Target, glycerol dehydratase from *Vagococcus carniphilus* (possibly one domain of it): MRVMVDLFVKPVIMFSYTKEVNQEIIQPILNGLEEEGIPFLLEEKEIMNINAEAYVGAVASSLQVGICCDEEMIVIHHKNLKEDEPYMMLTRYQTRPKEQLKNFGANAARLVKGIPFKVIE
Starting binder, an 84-residue minibinder: QDDDDEDVRLSPSASERQKFSNPEILESIFEAMDKYIRWLENELQRLESSGDGEENEERIERLERRLAEFKEYRRDALRRLRQQ

The binder is three helices behind a loose N-terminal loop, and the surface it faces on the target is mixed. The target's strand residues Y87 to T91 run alongside the binder's loop, where D7, R9 and S11 pair backbone to backbone and D7 also forms a salt bridge with R92. Helix 2 does much of the remaining work. Its W39 and Y36 cover the target's K10 and P11, Y36 also reaches G37, I38 and P39, A32 rests on L63, M33 meets V112 and K113, and S28 and E31 hydrogen-bond to Q64. From helix 3, F70 and Y73 lie against K113 and its neighbours.

Every structure here is a computed model, and whether a change helps, hurts or does nothing was also judged by computation, not at the bench. Each trial is compared with the running best, which changes only when a trial is predicted to beat it. Small contact differences can also appear between models of the same design.

Would a binder carrying D4V be preferred over the running best for engaging the target?
Prediction: no, and the running best isn't preferred either; the two come out about equal. D4 sits in the N-terminal loop and has no steady contact with the target, and neither does V4. Swapping a charge for a small greasy side chain probably matters little where nothing is touched. N42, far away on helix 2, picks up a contact with the target's F8. The starting design stays the running best.

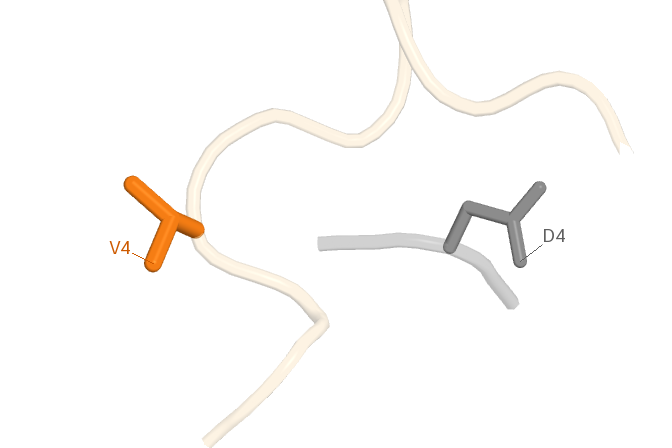
D4V in close-up, old side chain gray, new one orange and target blue, with the old binder laid onto the new pose and no target residue close enough to be drawn. Dashes in these pictures mark polar contacts in a single prediction; some don't hold up in repeat predictions, and the text doesn't count them.

What does I29A do to the binder's affinity for the target?
Prediction: it raises it. I29 is on helix 2, against the target's G114. A29 is much smaller and only grazes V112, K113 and G114. The whole pose shifts, and R9 loses its backbone pairing with M89. So the gain doesn't come from added contact at this position; a plausible inference is that a smaller nonpolar side chain lets the helix settle better here. I29A is carried forward into the running best.

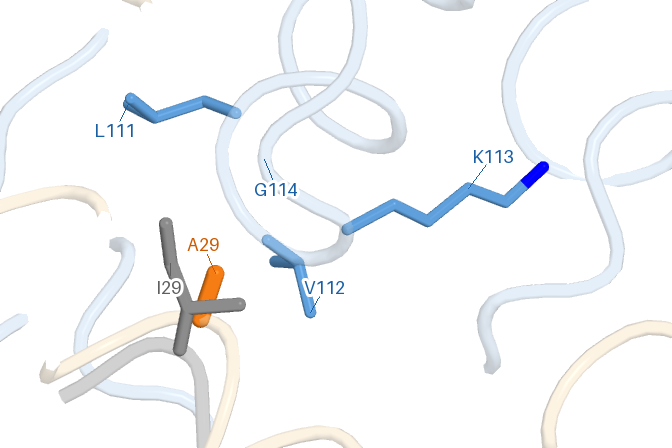
I29A in close-up, with target residues L111, V112, K113 and G114.

Verdict on F20L + M33Y?
Prediction: detrimental. F20, on helix 1, lies against the target's G114, I115 and P116; L20 turns up instead beside H78, N80, L81 and Y87. On helix 2, M33 touches V112 and K113, while Y33 keeps K113, adds a side-chain hydrogen bond to its backbone, and loses V112. Around them, I25 lets go of H78, Y73 lets go of K113, and S28 trades N80 for H78. Losing the aromatic ring at position 20 may contribute, but the two replacements came together and can't be separated. The running best stands.

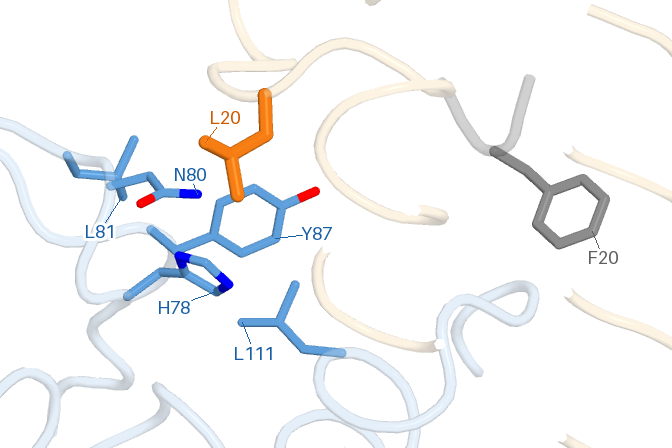
F20L in close-up, with the old binder laid onto the new pose and target residues H78, N80, L81, Y87 and L111.

How does P12G alter the way the binder recognises the target?
Prediction: recognition is unchanged. P12, in the loop, rests on the target's M88, and G12 has no steady contact. Meanwhile D7 gains a hydrogen bond to T91 and a salt bridge with R92, which may offset the loss. The running best stays as it was.

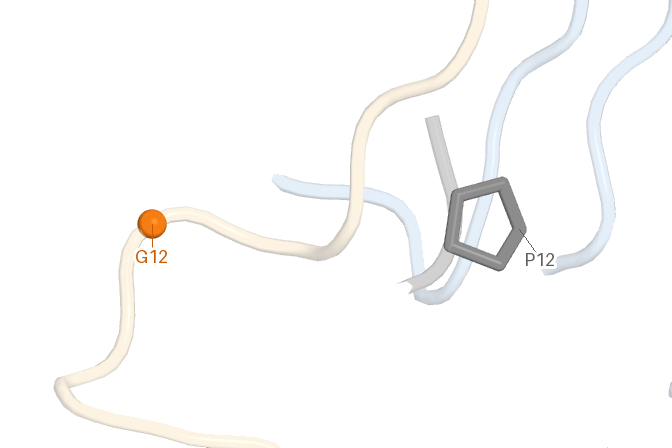
P12G in close-up, with the old binder laid onto the new pose and no target residue close enough to be drawn.

Does L10M improve the affinity of this binder for the target?
Prediction: no, affinity is steady. Neither L10 nor M10 holds a steady contact from its place in the loop. The two side chains are also alike, both nonpolar and of similar size, so a flat result is unsurprising. L10 is kept.

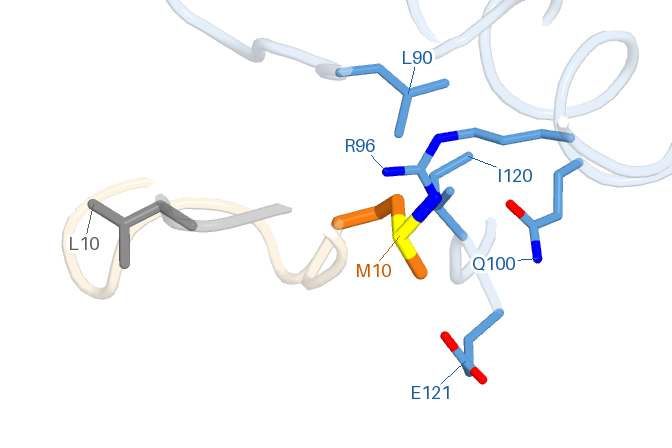
L10M in close-up, with the old binder laid onto the new pose and target residues L90, R96, Q100, I120 and E121.

Does D3Q + V8F bring about stronger binding than that of the running best?
Prediction: no; binding matches the running best. Both positions are in the loop. D3 and Q3 alike lack steady contact. V8 merely grazes R96, whereas F8 settles against M88, L90 and I120 on the target. That is a sensible greasy match, yet the contacts don't explain why it brings no predicted gain. Neither replacement is carried forward.

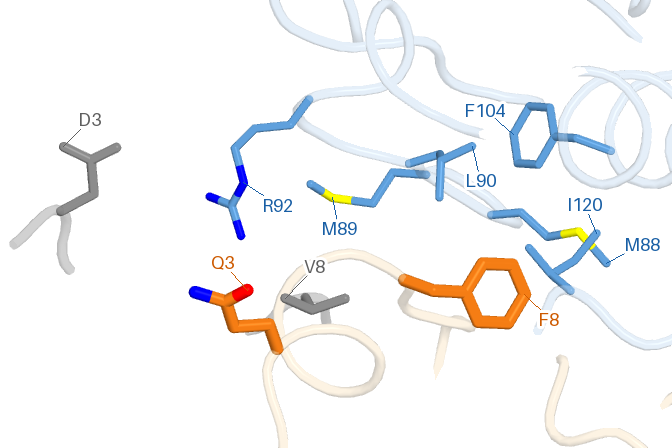
V8F and D3Q in close-up, with the old binder laid onto the new pose and target residues M88, M89, L90, R92, F104 and I120.

Would the K19M variant be preferred over the running best?
Prediction: no; neither binds better. K19, on helix 1, lies along the target's Y87. M19 moves to I115, and neighbouring F20 loses its contact with G114. Methionine is long and nonpolar, so it may suit I115 well enough to make up for what is given up. K19 remains.

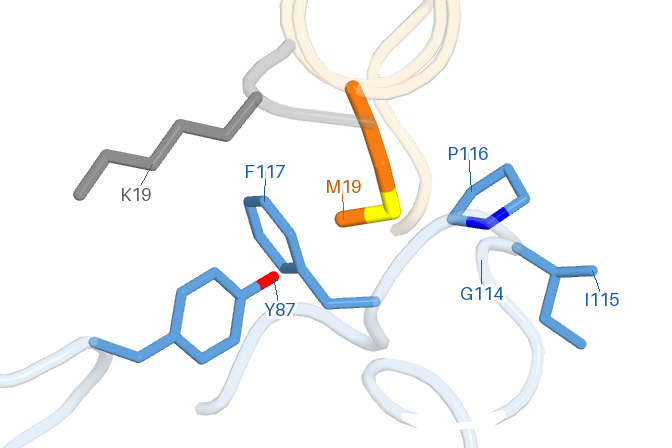
K19M in close-up, with target residues Y87, G114, I115, P116 and F117.

What does I25H + R66E do to the binder's affinity?
Prediction: it lowers it, and by a large margin. I25, on helix 2, touches the target's H78 and L111; H25 keeps H78 but loses L111. On helix 3, R66 lies over G37, and E66 hardly reaches it. A more polar side chain is a likely poor match for L111, though the charge reversal at position 66 could share the blame. The running best keeps I25 and R66.

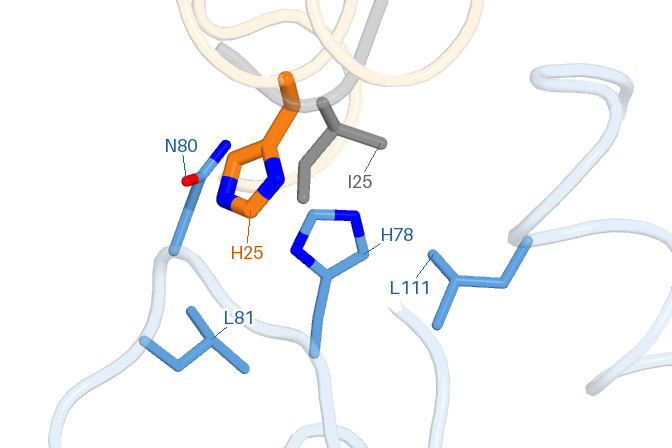
I25H in close-up, with target residues H78, N80, L81 and L111.

Verdict on R66Q + F70L?
Prediction: neutral. Both sit on helix 3. R66 lies over G37, and Q66 replaces that with a side-chain hydrogen bond to G37's backbone. F70 covers G37, I38 and K113, while L70 has no steady contact, and F20 also lets go of G114. The new hydrogen bond may compensate in part, but the contacts don't really explain how so much is lost at no predicted cost. Neither replacement is kept.

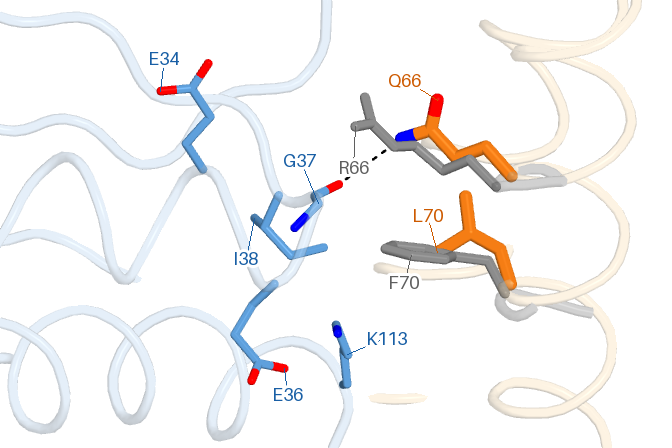
F70L and R66Q in close-up, with target residues E34, E36, G37, I38 and K113.

How does V8N + S11T alter the way the binder recognises the target?
Prediction: recognition is unchanged. In the loop, V8 grazes R96, while N8 makes a hydrogen bond to T91 through its own backbone. S11 has no steady contact, and T11 only brushes I120. Because that bond at position 8 comes from the backbone, it says little about asparagine's side chain. The running best is untouched.

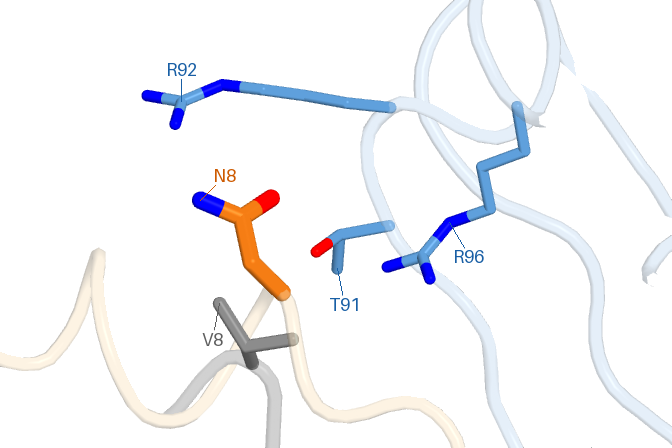
V8N in close-up, with target residues T91, R92 and R96.

Can P12L + R66H improve the affinity of this binder for the target?
Prediction: no, affinity is steady. P12 rests on M88 from the loop, and L12 shifts to F117, another greasy partner. On helix 3, H66 stays against G37 as R66 does and adds a side-chain hydrogen bond to its backbone. Each position swaps one reasonable contact for another, which may be why little changes. P12 and R66 stay.

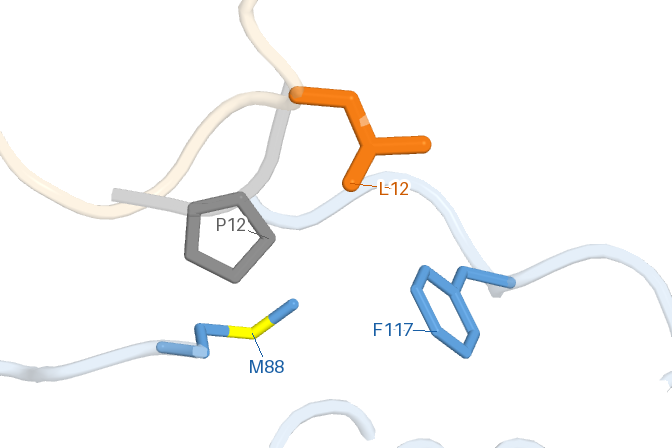
P12L in close-up, with the old binder laid onto the new pose and target residues M88 and F117.

Does D3I + L67I bring about stronger binding than that of the running best?
Prediction: yes, stronger binding results. D3 is in the loop without steady contact, and I3 just brushes the target's R92. L67, on helix 3, touches nothing on the target before or after. The contacts don't explain the gain, and the pair can't be split. Both replacements are carried forward, joining I29A in the running best.

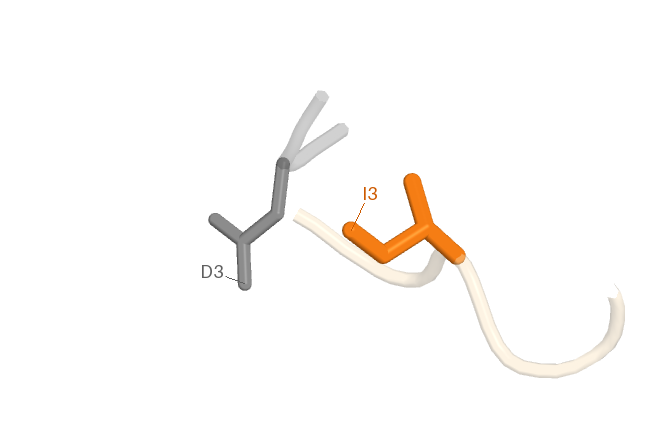
D3I in close-up, with the old binder laid onto the new pose and no target residue close enough to be drawn.

Would the A32I + W39Y variant be preferred over the running best?
Prediction: no, the running best binds much better. Both positions are on helix 2. A32 rests on L63, and I32 covers L63 and Q64. W39 covers K10 and P11, and Y39 touches those plus F8 and V9. Contact at both positions therefore grows, but the pose shifts, S28 loses its hydrogen bond to N80, and E31 loses its own to Q64. The local contacts don't account for so large a drop, and the two replacements can't be told apart. A32 and W39 stay.

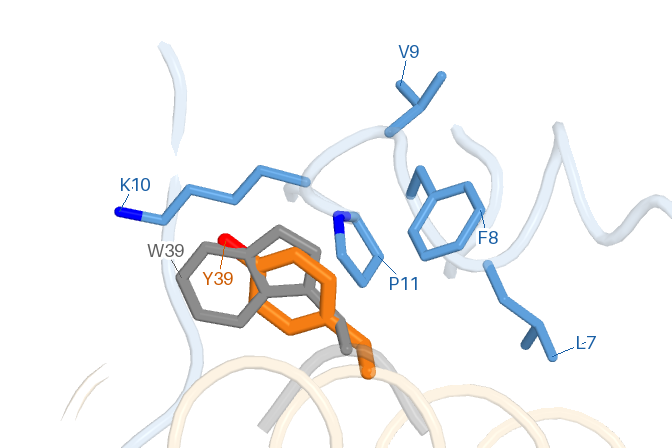
W39Y in close-up, with target residues L7, F8, V9, K10 and P11.

What does L10I + Y73D do to the binder's affinity?
Prediction: it lowers it. L10, in the loop, grazes I120, and I10 has no steady contact. On helix 3, Y73 lies against K113 and I115; D73 keeps I115 and forms a salt bridge with K113. N42 loses F8, and F70 loses I38. The new charge pair may not repay the lost aromatic surface, although L10I changed too. The running best holds.

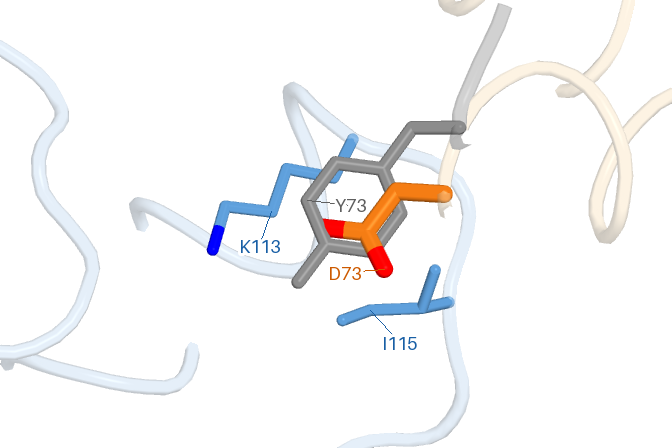
Y73D in close-up, with target residues K113 and I115.

Verdict on P12A + E16R?
Prediction: neutral. P12 has no steady contact in the current model, nor does A12. E16, on helix 1, only grazes F117, and R16 doesn't hold on to anything. Even a reversed charge probably counts for little where the target is scarcely touched. Neither is carried forward.

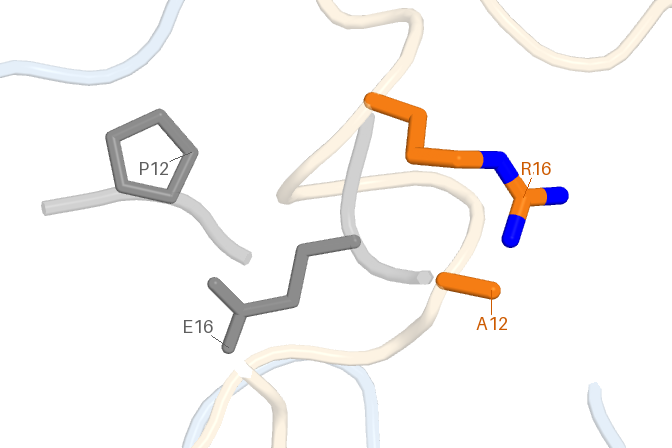
E16R and P12A in close-up, with the old binder laid onto the new pose and no target residue close enough to be drawn.

How does D4V, now made in the updated running best, alter the way the binder recognises the target?
Prediction: recognition is unchanged. Again neither D4 nor V4 has a steady contact, though R9 gains one with M89. The lack of contact at position 4 remains the likeliest reason. D4 stays.

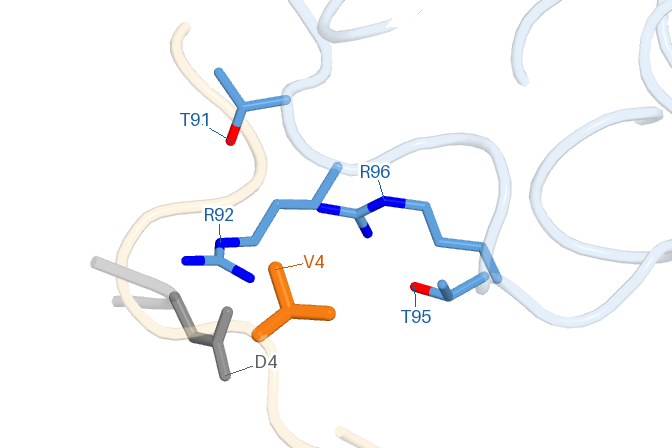
D4V in close-up, with target residues T91, R92, T95 and R96.

Does E16M + E31N improve the affinity of this binder for the target?
Prediction: no, affinity is steady. On helix 1, E16 grazes F117 and M16 does not. On helix 2, E31 hydrogen-bonds to Q64, and the shorter N31 loses that bond; S28 also gives up N80. In return, V8 settles on L90 and R9 regains contact and backbone pairing with M89. Those loop contacts may balance the losses. E16 and E31 are kept.

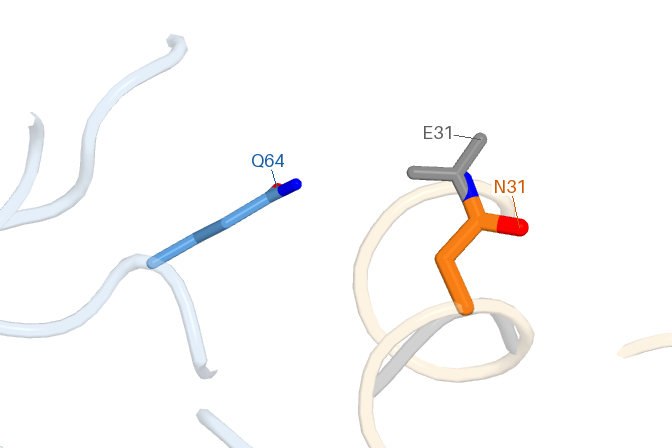
E31N in close-up, with target residue Q64.

Does A32G bring about stronger binding than that of the running best?
Prediction: no, binding weakens. A32 rests on L63 from helix 2, and G32, with no side chain to offer, barely reaches it. V8 gains L90, but that evidently isn't enough. Losing a small nonpolar contact is the likely reason, and glycine also tends to loosen helices. A32 stays.

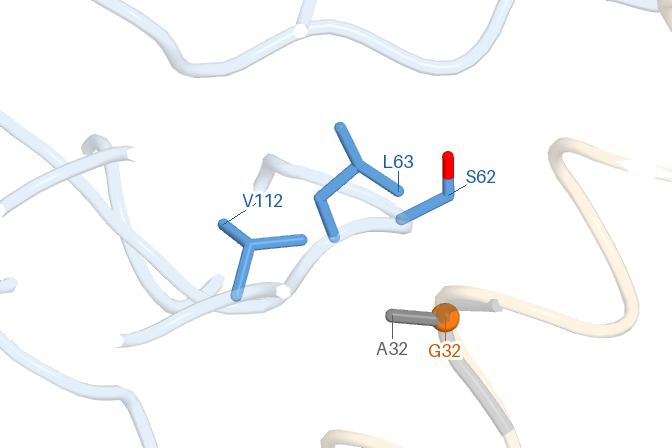
A32G in close-up, with target residues S62, L63 and V112.

The overall best is therefore the starting design plus I29A, D3I and L67I, predicted to bind better than the start.

Final binder: QDIDDEDVRLSPSASERQKFSNPEILESAFEAMDKYIRWLENELQRLESSGDGEENEERIERLERRIAEFKEYRRDALRRLRQQ

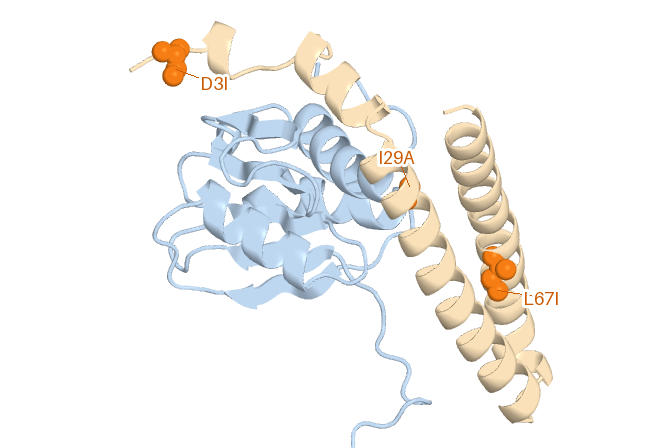
The whole final complex, target pale blue and binder pale orange, with the side chains that differ from the start as orange spheres.

What does this target want from a binder? The predictions favor a helix 2 that fits closely. Position 29 prefers small alanine to isoleucine beside V112, K113 and G114, and position 32 prefers alanine to glycine against L63. These are the clearest lessons, since each replacement was tried alone. Isoleucine at 32 failed only alongside W39Y, so the larger side chain isn't settled, and neither is tyrosine at 39.

Elsewhere the advice is more tentative. Keeping nonpolar I25 near H78 and L111, and aromatic Y73 near K113 and I115, looks prudent, as do F20 and M33 near the 112 to 116 stretch, but all were tested in pairs. Position 66 seems to accept glutamine or histidine near G37; glutamate appeared only in a pair that fared far worse, so it is best avoided until tested alone. F70 has broad contact, yet leucine there, paired with R66Q, carried no predicted penalty.

The loop is forgiving: changes at 4, 8 and 12 left the prediction flat, even when V8F added greasy contact. D3I came with a gain, but L67I came with it. More contact is not reliably better here, so favor side chains that fit the helix 2 surface over ones that merely reach further.